Engineer: The target is a GNAT-family acetyltransferase from Dielma fastidiosa, or possibly one domain of it: MQRFKMNDEINFDEVVDLYKMAGWQEYCKNLENLRFSFNNSQVKLAVYQDHHCVGFLRALTDYTSIFLIQDLLVHPLYQNRGIGSQLLAKIDEMYPRIRQKQLLCDAVMELKKFYEKNGYVEVGSYNMCSYIKLK

The starting binder is a 90-residue helical miniprotein: SEEEEEVDEVIDKLYNWAAKQLKKKRKQKIAEGEDEEEVEKNFKKGMKELKKISKEYRKELLKALKESEEEFTEMAFDLFKELYDVLESQ

Predicted starting complex, target first:
Amino acid sequence: MQRFKMNDEINFDEVVDLYKMAGWQEYCKNLENLRFSFNNSQVKLAVYQDHHCVGFLRALTDYTSIFLIQDLLVHPLYQNRGIGSQLLAKIDEMYPRIRQKQLLCDAVMELKKFYEKNGYVEVGSYNMCSYIKLK
Amino acid sequence: SEEEEEVDEVIDKLYNWAAKQLKKKRKQKIAEGEDEEEVEKNFKKGMKELKKISKEYRKELLKALKESEEEFTEMAFDLFKELYDVLESQ
């Protein structure tokens, strides 16, 4: 049985398992940092199949102006079943009035198609650009 | 049968996913300068193990599906973990 869980309903250890299984193992090398990021994210949304977390979205927001999607991942067993789109649609349902929702992703065609299907466009389409400073 | 088709679809999905990850690791290790003969040997061993595990789980998945969707789902996660462990051993 699939169901959504939010914020305090989500078990961190089950999310860590999802990160590992989805190929995000590097983020799991410092569980203290990952837990801190988890705890300091205003929006956490998960899809559970029974007791398994099979989809997870983590976001930062001020609830009015900006919504920054930081992590969006789906368990390989459940990929291509629309879970990623369901997570994004749920976010739109819950936060319909936020002025900007944005994210960074790898520059690959699969992700471009996924995000465009869900109403996201590259910032260049608005004659804007995004600047990043990496360490 | 319909049950056999459902089980085989899950097995094929998981096997193909795991095989893709092994192929990716093989390519990465060669690009990193590891010995190609040794990388190919380990890749073939891993592929053989993925196939063995997938075959072993077919009967268990059929049995679990007949019991309940919950048991089938748990067995599919068990299969995934076994395949994942092969990837981590690389």

Where is the site?

Analyst: It spans the target's K20 to E26, D50 to V54, and the loop from H75 to R81. The starting binder has no reliable placement. All structures and outcomes here are computed, with no experiment to confirm them.

Engineer: Take E74D, F77E and F80Y in the binder's third helix, with no dependable contacts to start from. Is predicted binding more or less avid?

Analyst: Less avid. The binder still finds no clear position, so contacts cannot explain it. The start remains the baseline.

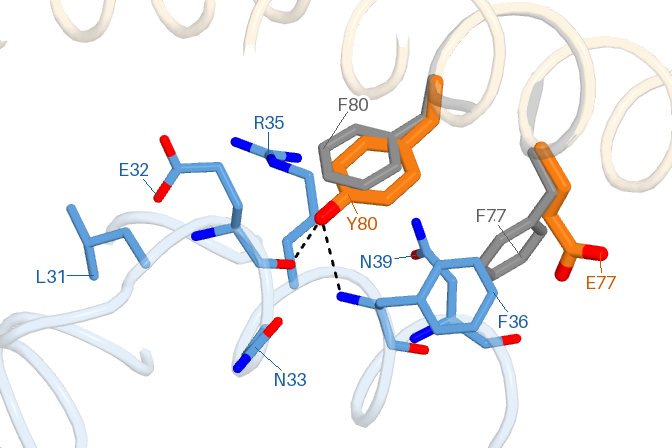
F80Y and F77E near target L31, R35 and F36, with the old binder overlaid on the new pose; old side chains are gray, new ones orange and target residues blue. Throughout, dashed lines are the polar contacts of just the one model drawn; the text counts only contacts that most of the models share.

Engineer: Does predicted binding survive E6Q and K13R in the first helix, plus E60L in the second?

Analyst: Yes, and it improves, making this the baseline. The binder now docks convincingly. R13 lies against target L77 and R81 and hydrogen-bonds to the Q79 backbone, while Q6 and L60 make no lasting contact. Arginine's broad hydrogen-bonding tip may help despite the like charge of R81, but no mutation is isolated.

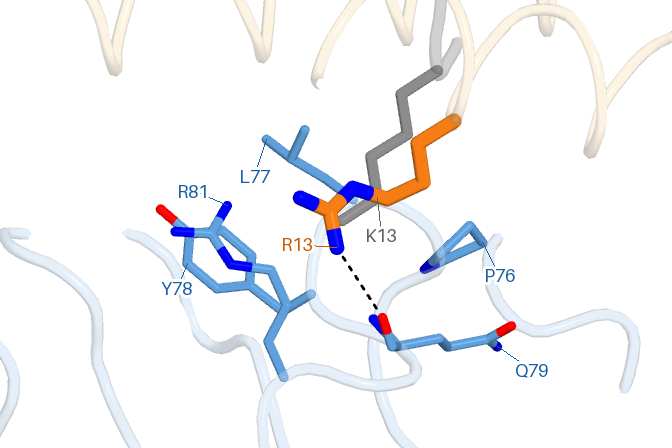
K13R beside target L77, Q79 and R81.

Engineer: Next are W17M, F77L and Y84E. W17 rests on target P76, F77 on target H52, V54, H75, L77 and Y78, and Y84 on target M21. Enhancing or reducing for affinity?

Analyst: Expected to be strongly reducing, and the docking becomes uncertain. Removing these aromatic rings together probably strips away too much nonpolar contact.

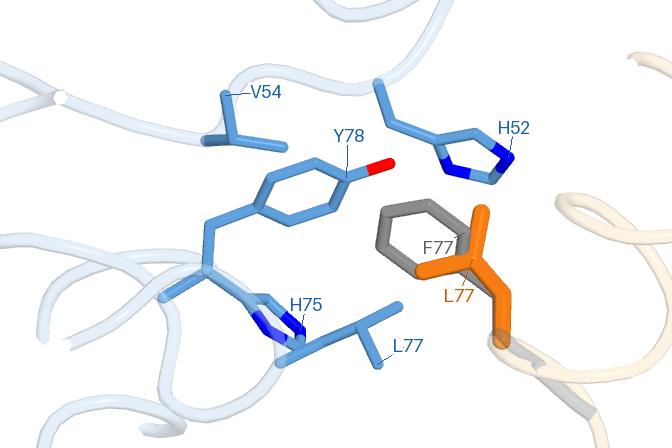
F77L overlaid on the earlier pose, among target H52, V54, H75, L77 and Y78.

Engineer: L14E, F77P and F80Y: keep or toss? L14 touches target L77, F77 fills the same patch, and F80 meets target M21, H75 and P76.

Analyst: Toss; predicted binding is far worse, with no trustworthy pose. Proline can disrupt a helix, and glutamate puts charge beside a leucine, so either could contribute.

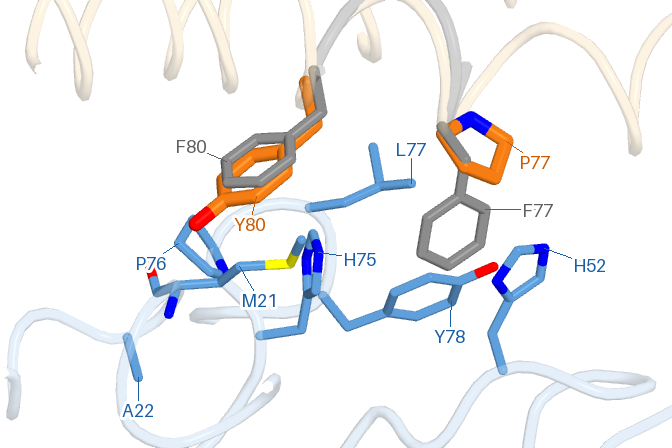
F77P and F80Y overlaid on the earlier pose, near target M21, H52, H75 and P76.

Engineer: V7A and K81N change residues that make no regular contact. Which is predicted to bind more tightly, variant or baseline?

Analyst: The variant, which becomes the baseline. N81 just grazes target M21 and A7 stays clear, so the contacts do little to explain the gain.

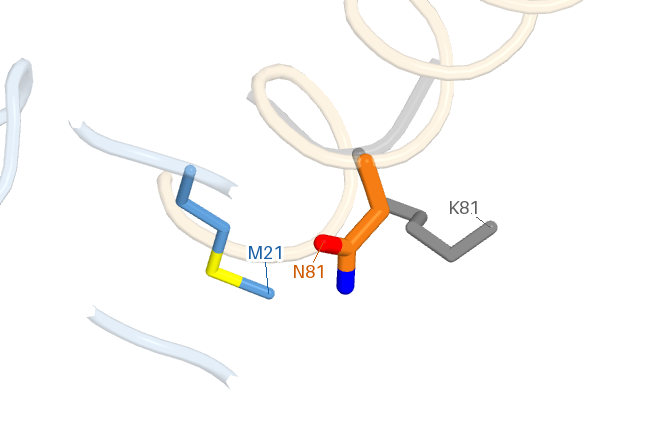
K81N near target M21.

Engineer: E9 forms a salt bridge with target R81, and F80 covers target M21, H75 and P76. Do E9Q and F80V make the binder stick better?

Analyst: No, modelled binding is much worse. Q9 loses the bridge and V80 reaches only target H75. Binder L14 and W17 pick up target P76 and M21 respectively, but apparently cannot offset the lost charge pair and ring.

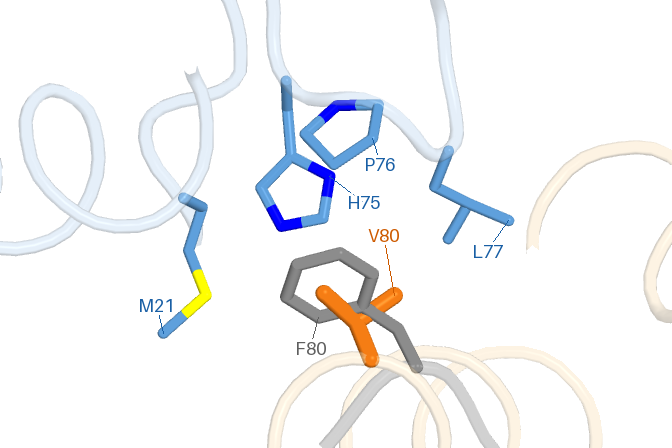
F80V near target M21, H75, P76 and L77.

Engineer: Now V10I, L14A and L87I. V10 brushes target L77, L14 leans on it, and L87 has no consistent partner. More or less avid?

Analyst: More avid in the prediction, so all are carried forward. I10 brushes target L77 and R81, while A14 and I87 stay clear. R13 gains a hydrogen bond to the target's P76 backbone. W17 settles against target M21 and bonds to its backbone, as F80 leaves that residue. Perhaps the smaller alanine lets the helix seat differently.

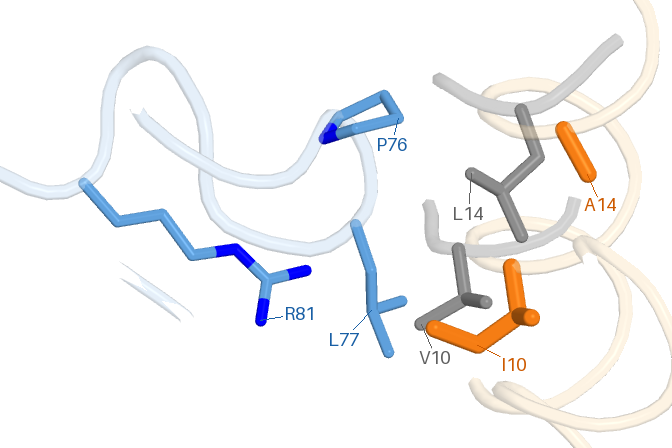
V10I and L14A near target P76, L77 and R81.

Engineer: Does binding survive R13E, T73P and F77Y? R13 bonds to the target's P76 and Q79 backbone, T73 skims target Q49 and Y78, and F77 occupies its patch.

Analyst: No, it is predicted to weaken greatly. E13 merely grazes target R81, P73 meets target D50, and Y77 retains only target H52 and H75. The E9 salt bridge and E74's packing against target H52 also go. Glutamate cannot donate arginine's hydrogen bonds, though the proline and added hydroxyl are suspects too.

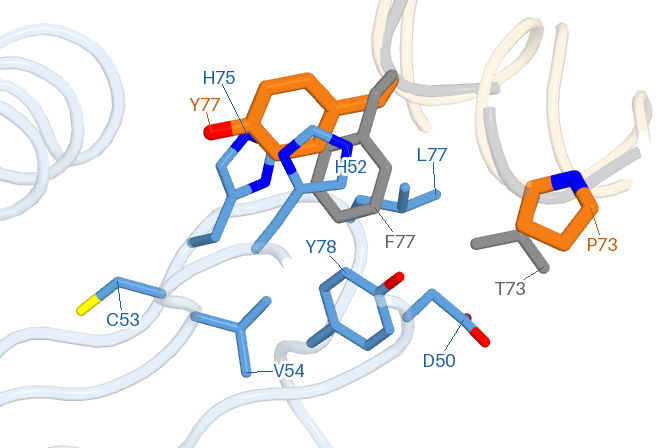
F77Y and T73P near target D50, H52, V54 and H75.

Engineer: Binder Q21, in the first helix, makes no persistent contact. Is Q21M enhancing or reducing?

Analyst: Expected to be enhancing, and it joins the baseline. The methionine lightly touches target K20, M21, G23 and Q25. A flexible, nonpolar chain plausibly suits this edge better than an amide.

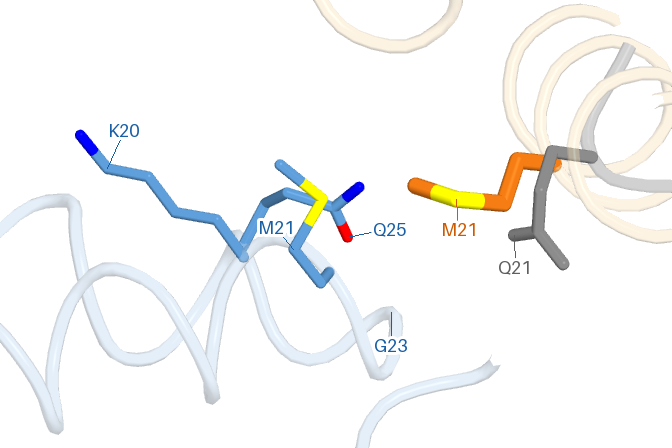
Q21M beside target K20, M21, G23 and Q25.

Engineer: Y84 lies across target K20, M21 and Q25. Y84L: keep or toss?

Analyst: Either; predicted binding is about the same, and the baseline stays. L84 keeps target K20 and M21 but loses Q25. Binder M21 closes on target G23 and F80 regains target M21, which may compensate.

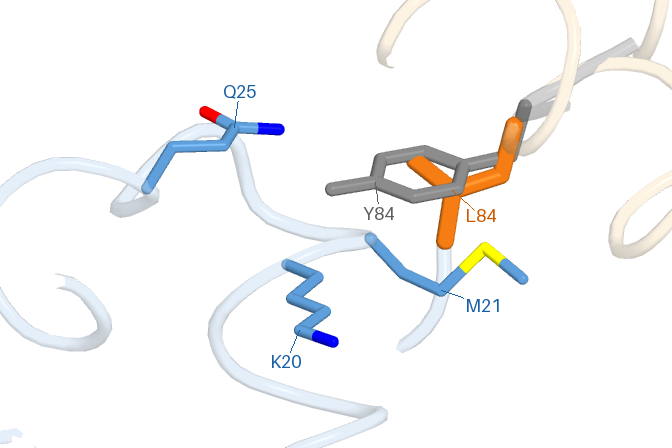
Y84L beside target K20, M21 and Q25.

Engineer: S89, near the binder's C-terminus, has no regular partner. Which binds more tightly, S89A or the baseline?

Analyst: Neither; they look equivalent in the prediction. Alanine also stays off the target, so serine is retained.

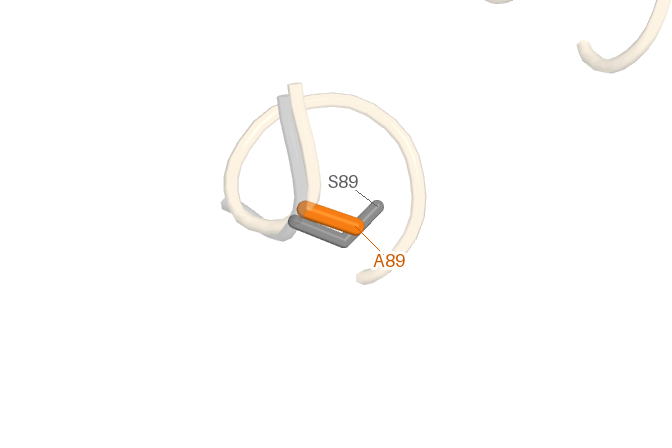
S89A, with no target residue near enough to draw.

Engineer: F80 now sits against target H75, P76 and L77. Does F80W make the binder stick better?

Analyst: No, predicted binding is worse. W80 touches the same residues, but the E9 salt bridge disappears. R13 loses its packing against target L77 and its bond to Q79, bonding to the L77 backbone instead. The larger ring may disturb how the first helix meets the loop.

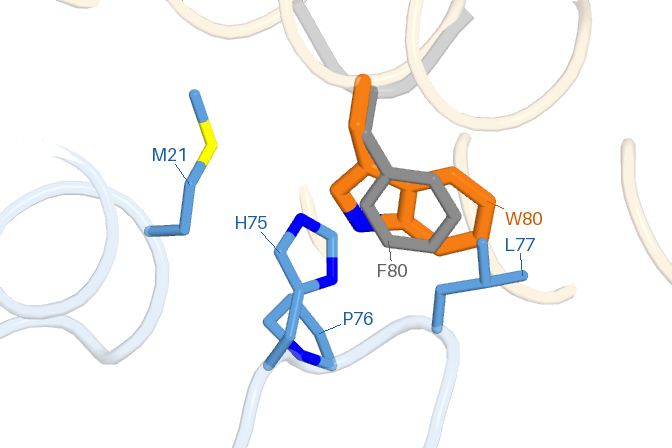
F80W against target H75, P76 and L77.

Engineer: Consider I10V, K59D and E71A. I10 brushes target L77 and R81, while the others stay off the interface. More or less avid?

Analyst: About equally avid, as modelled, so none is adopted. V10 nestles against target L77, and Y84 loses target Q25. D59 and A71 stay clear, which may be why their charge changes matter little.

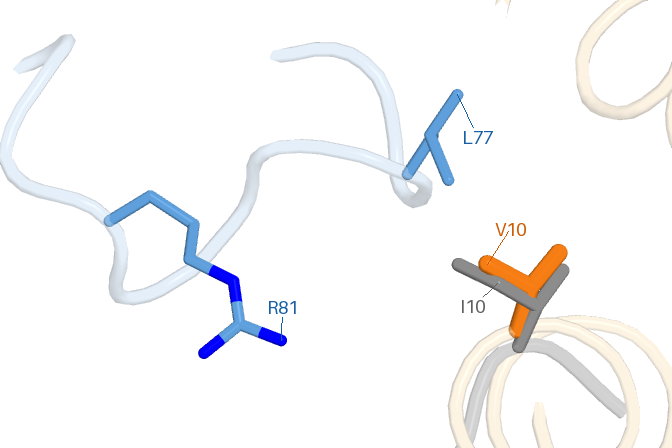
I10V near target L77 and R81.

Engineer: Does binding survive I10V alone, replacing that same lightly touching isoleucine?

Analyst: Yes, it is predicted to stay intact, and the baseline keeps I10. Valine again rests against target L77. Either branched residue seems to serve, suggesting that the earlier gain with V10I owed more to its companion mutations.

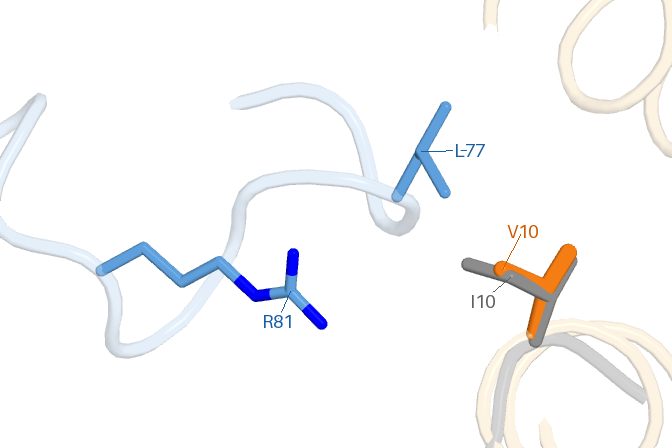
I10V on its own, beside target L77 and R81.

Engineer: E70 has no stable contact, and Y84 spans target K20, M21 and Q25. Are E70D and Y84L together enhancing or reducing?

Analyst: Expected to be neither, leaving the baseline in place. L84 and its neighbors rearrange as before. D70 approaches the like-charged target D50 and the E9 bridge is lost, but binder E88 pairs with target K20. These changes may roughly cancel.

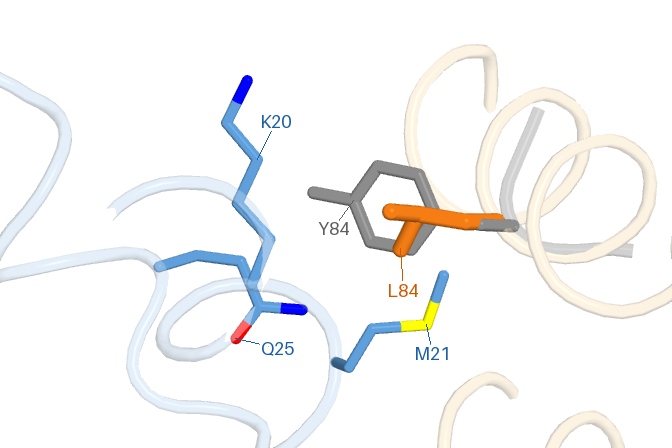
Y84L near target K20, M21 and Q25.

Engineer: M21L, F80L and Y84F: keep or toss? Binder M21 skims the target's K20 to Q25 stretch, Y84 lies along it, and F80 covers target H75, P76 and L77.

Analyst: Toss; computed binding falls sharply. L21 grazes only target G23 and Q25, and L80 loses target H75. F84 preserves tyrosine's contacts, so the other mutations are likelier causes.

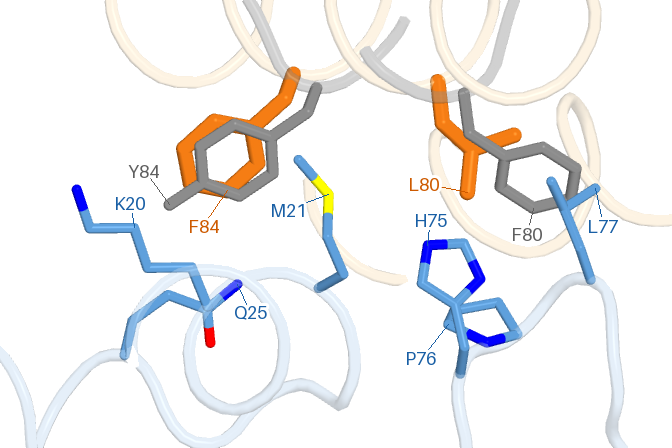
F80L and Y84F near target K20, M21, Q25, H75, P76 and L77.

Engineer: Now M21Q, L60K and Y84L. Binder M21 and Y84 share that same stretch, and L60 is off the interface. Is the variant or the baseline tighter?

Analyst: The baseline is predicted to be tighter. Q21 brushes only target G23, L84 loses target Q25, F80 regains target M21, and K60 stays clear. Since Y84L alone is neutral and Q21M helps, losing methionine is the likely cause, although L60K may contribute.

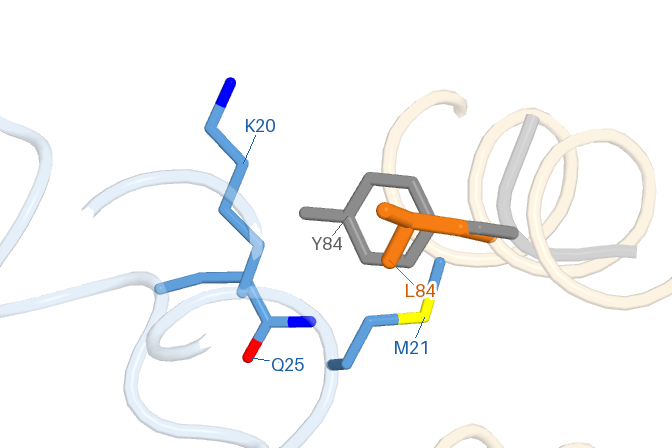
Y84L alongside target K20, M21 and Q25.

Engineer: Do R13E, Q28F and F77W make the binder stick better? R13 holds the target loop's backbone, Q28 grazes target E26, and F77 sits in its usual patch.

Analyst: No, predicted binding is far worse. W77 keeps phenylalanine's partners, but F28 makes no lasting contact, E13 only skims target L77, and the E9 bridge goes. Losing arginine's hydrogen bonds is a plausible cause, though tryptophan's bulk cannot be excluded.

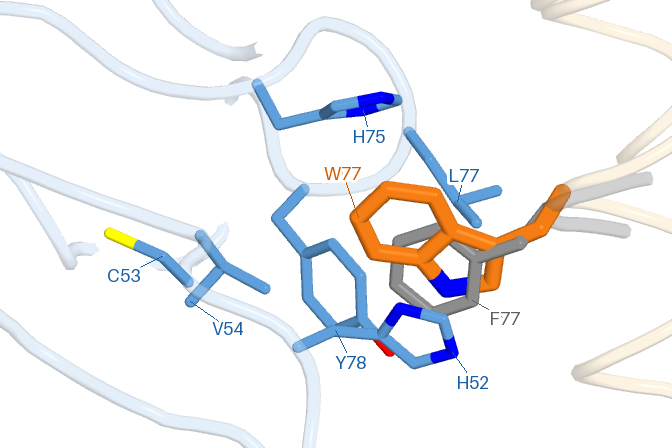
F77W among target H52, V54, H75, L77 and Y78.

Engineer: Which design is best overall?

Analyst: The baseline reached with Q21M, which carries E6Q, V7A, V10I, K13R, L14A, Q21M, E60L, K81N and L87I. It docks confidently and is predicted to bind far better than the start: SEEEEQADEIIDRAYNWAAKMLKKKRKQKIAEGEDEEEVEKNFKKGMKELKKISKEYRKLLLKALKESEEEFTEMAFDLFNELYDVIESQ

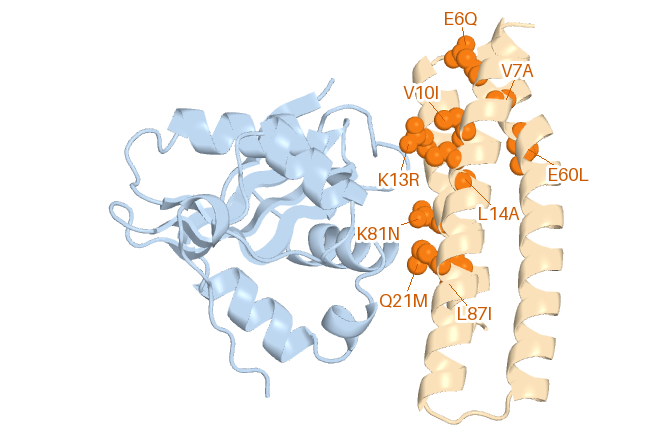
The final complex, with the target pale blue, the binder pale orange and side chains that differ from the start as orange spheres.

Engineer: What does this target want from a binder?

Analyst: The predictions favor aromatic packing around the target's H75 to Y78 segment, supported by backbone hydrogen bonds. Binder F77 covers target H52, V54, H75, L77 and Y78, and F80 covers H75, P76 and L77. Every design replacing either phenylalanine fares worse, although only F80W is isolated.

On the first helix, they favor arginine at 13 for the target's P76 and Q79 backbone, tryptophan at 17 against target M21 and P76, and methionine at 21. Binder E9 pairs with target R81, though one design loses that bridge without net cost. Binder K24 and E74 add hydrogen bonds to the target's G23 backbone and H52. Position 10 accepts valine or isoleucine, position 84 accepts tyrosine or leucine, and alanine suffices at 14.

They argue against resizing the ring at 80 and, less firmly because these mutations come in groups, against acidic residues at 13, 14 or 77 and proline in the third helix.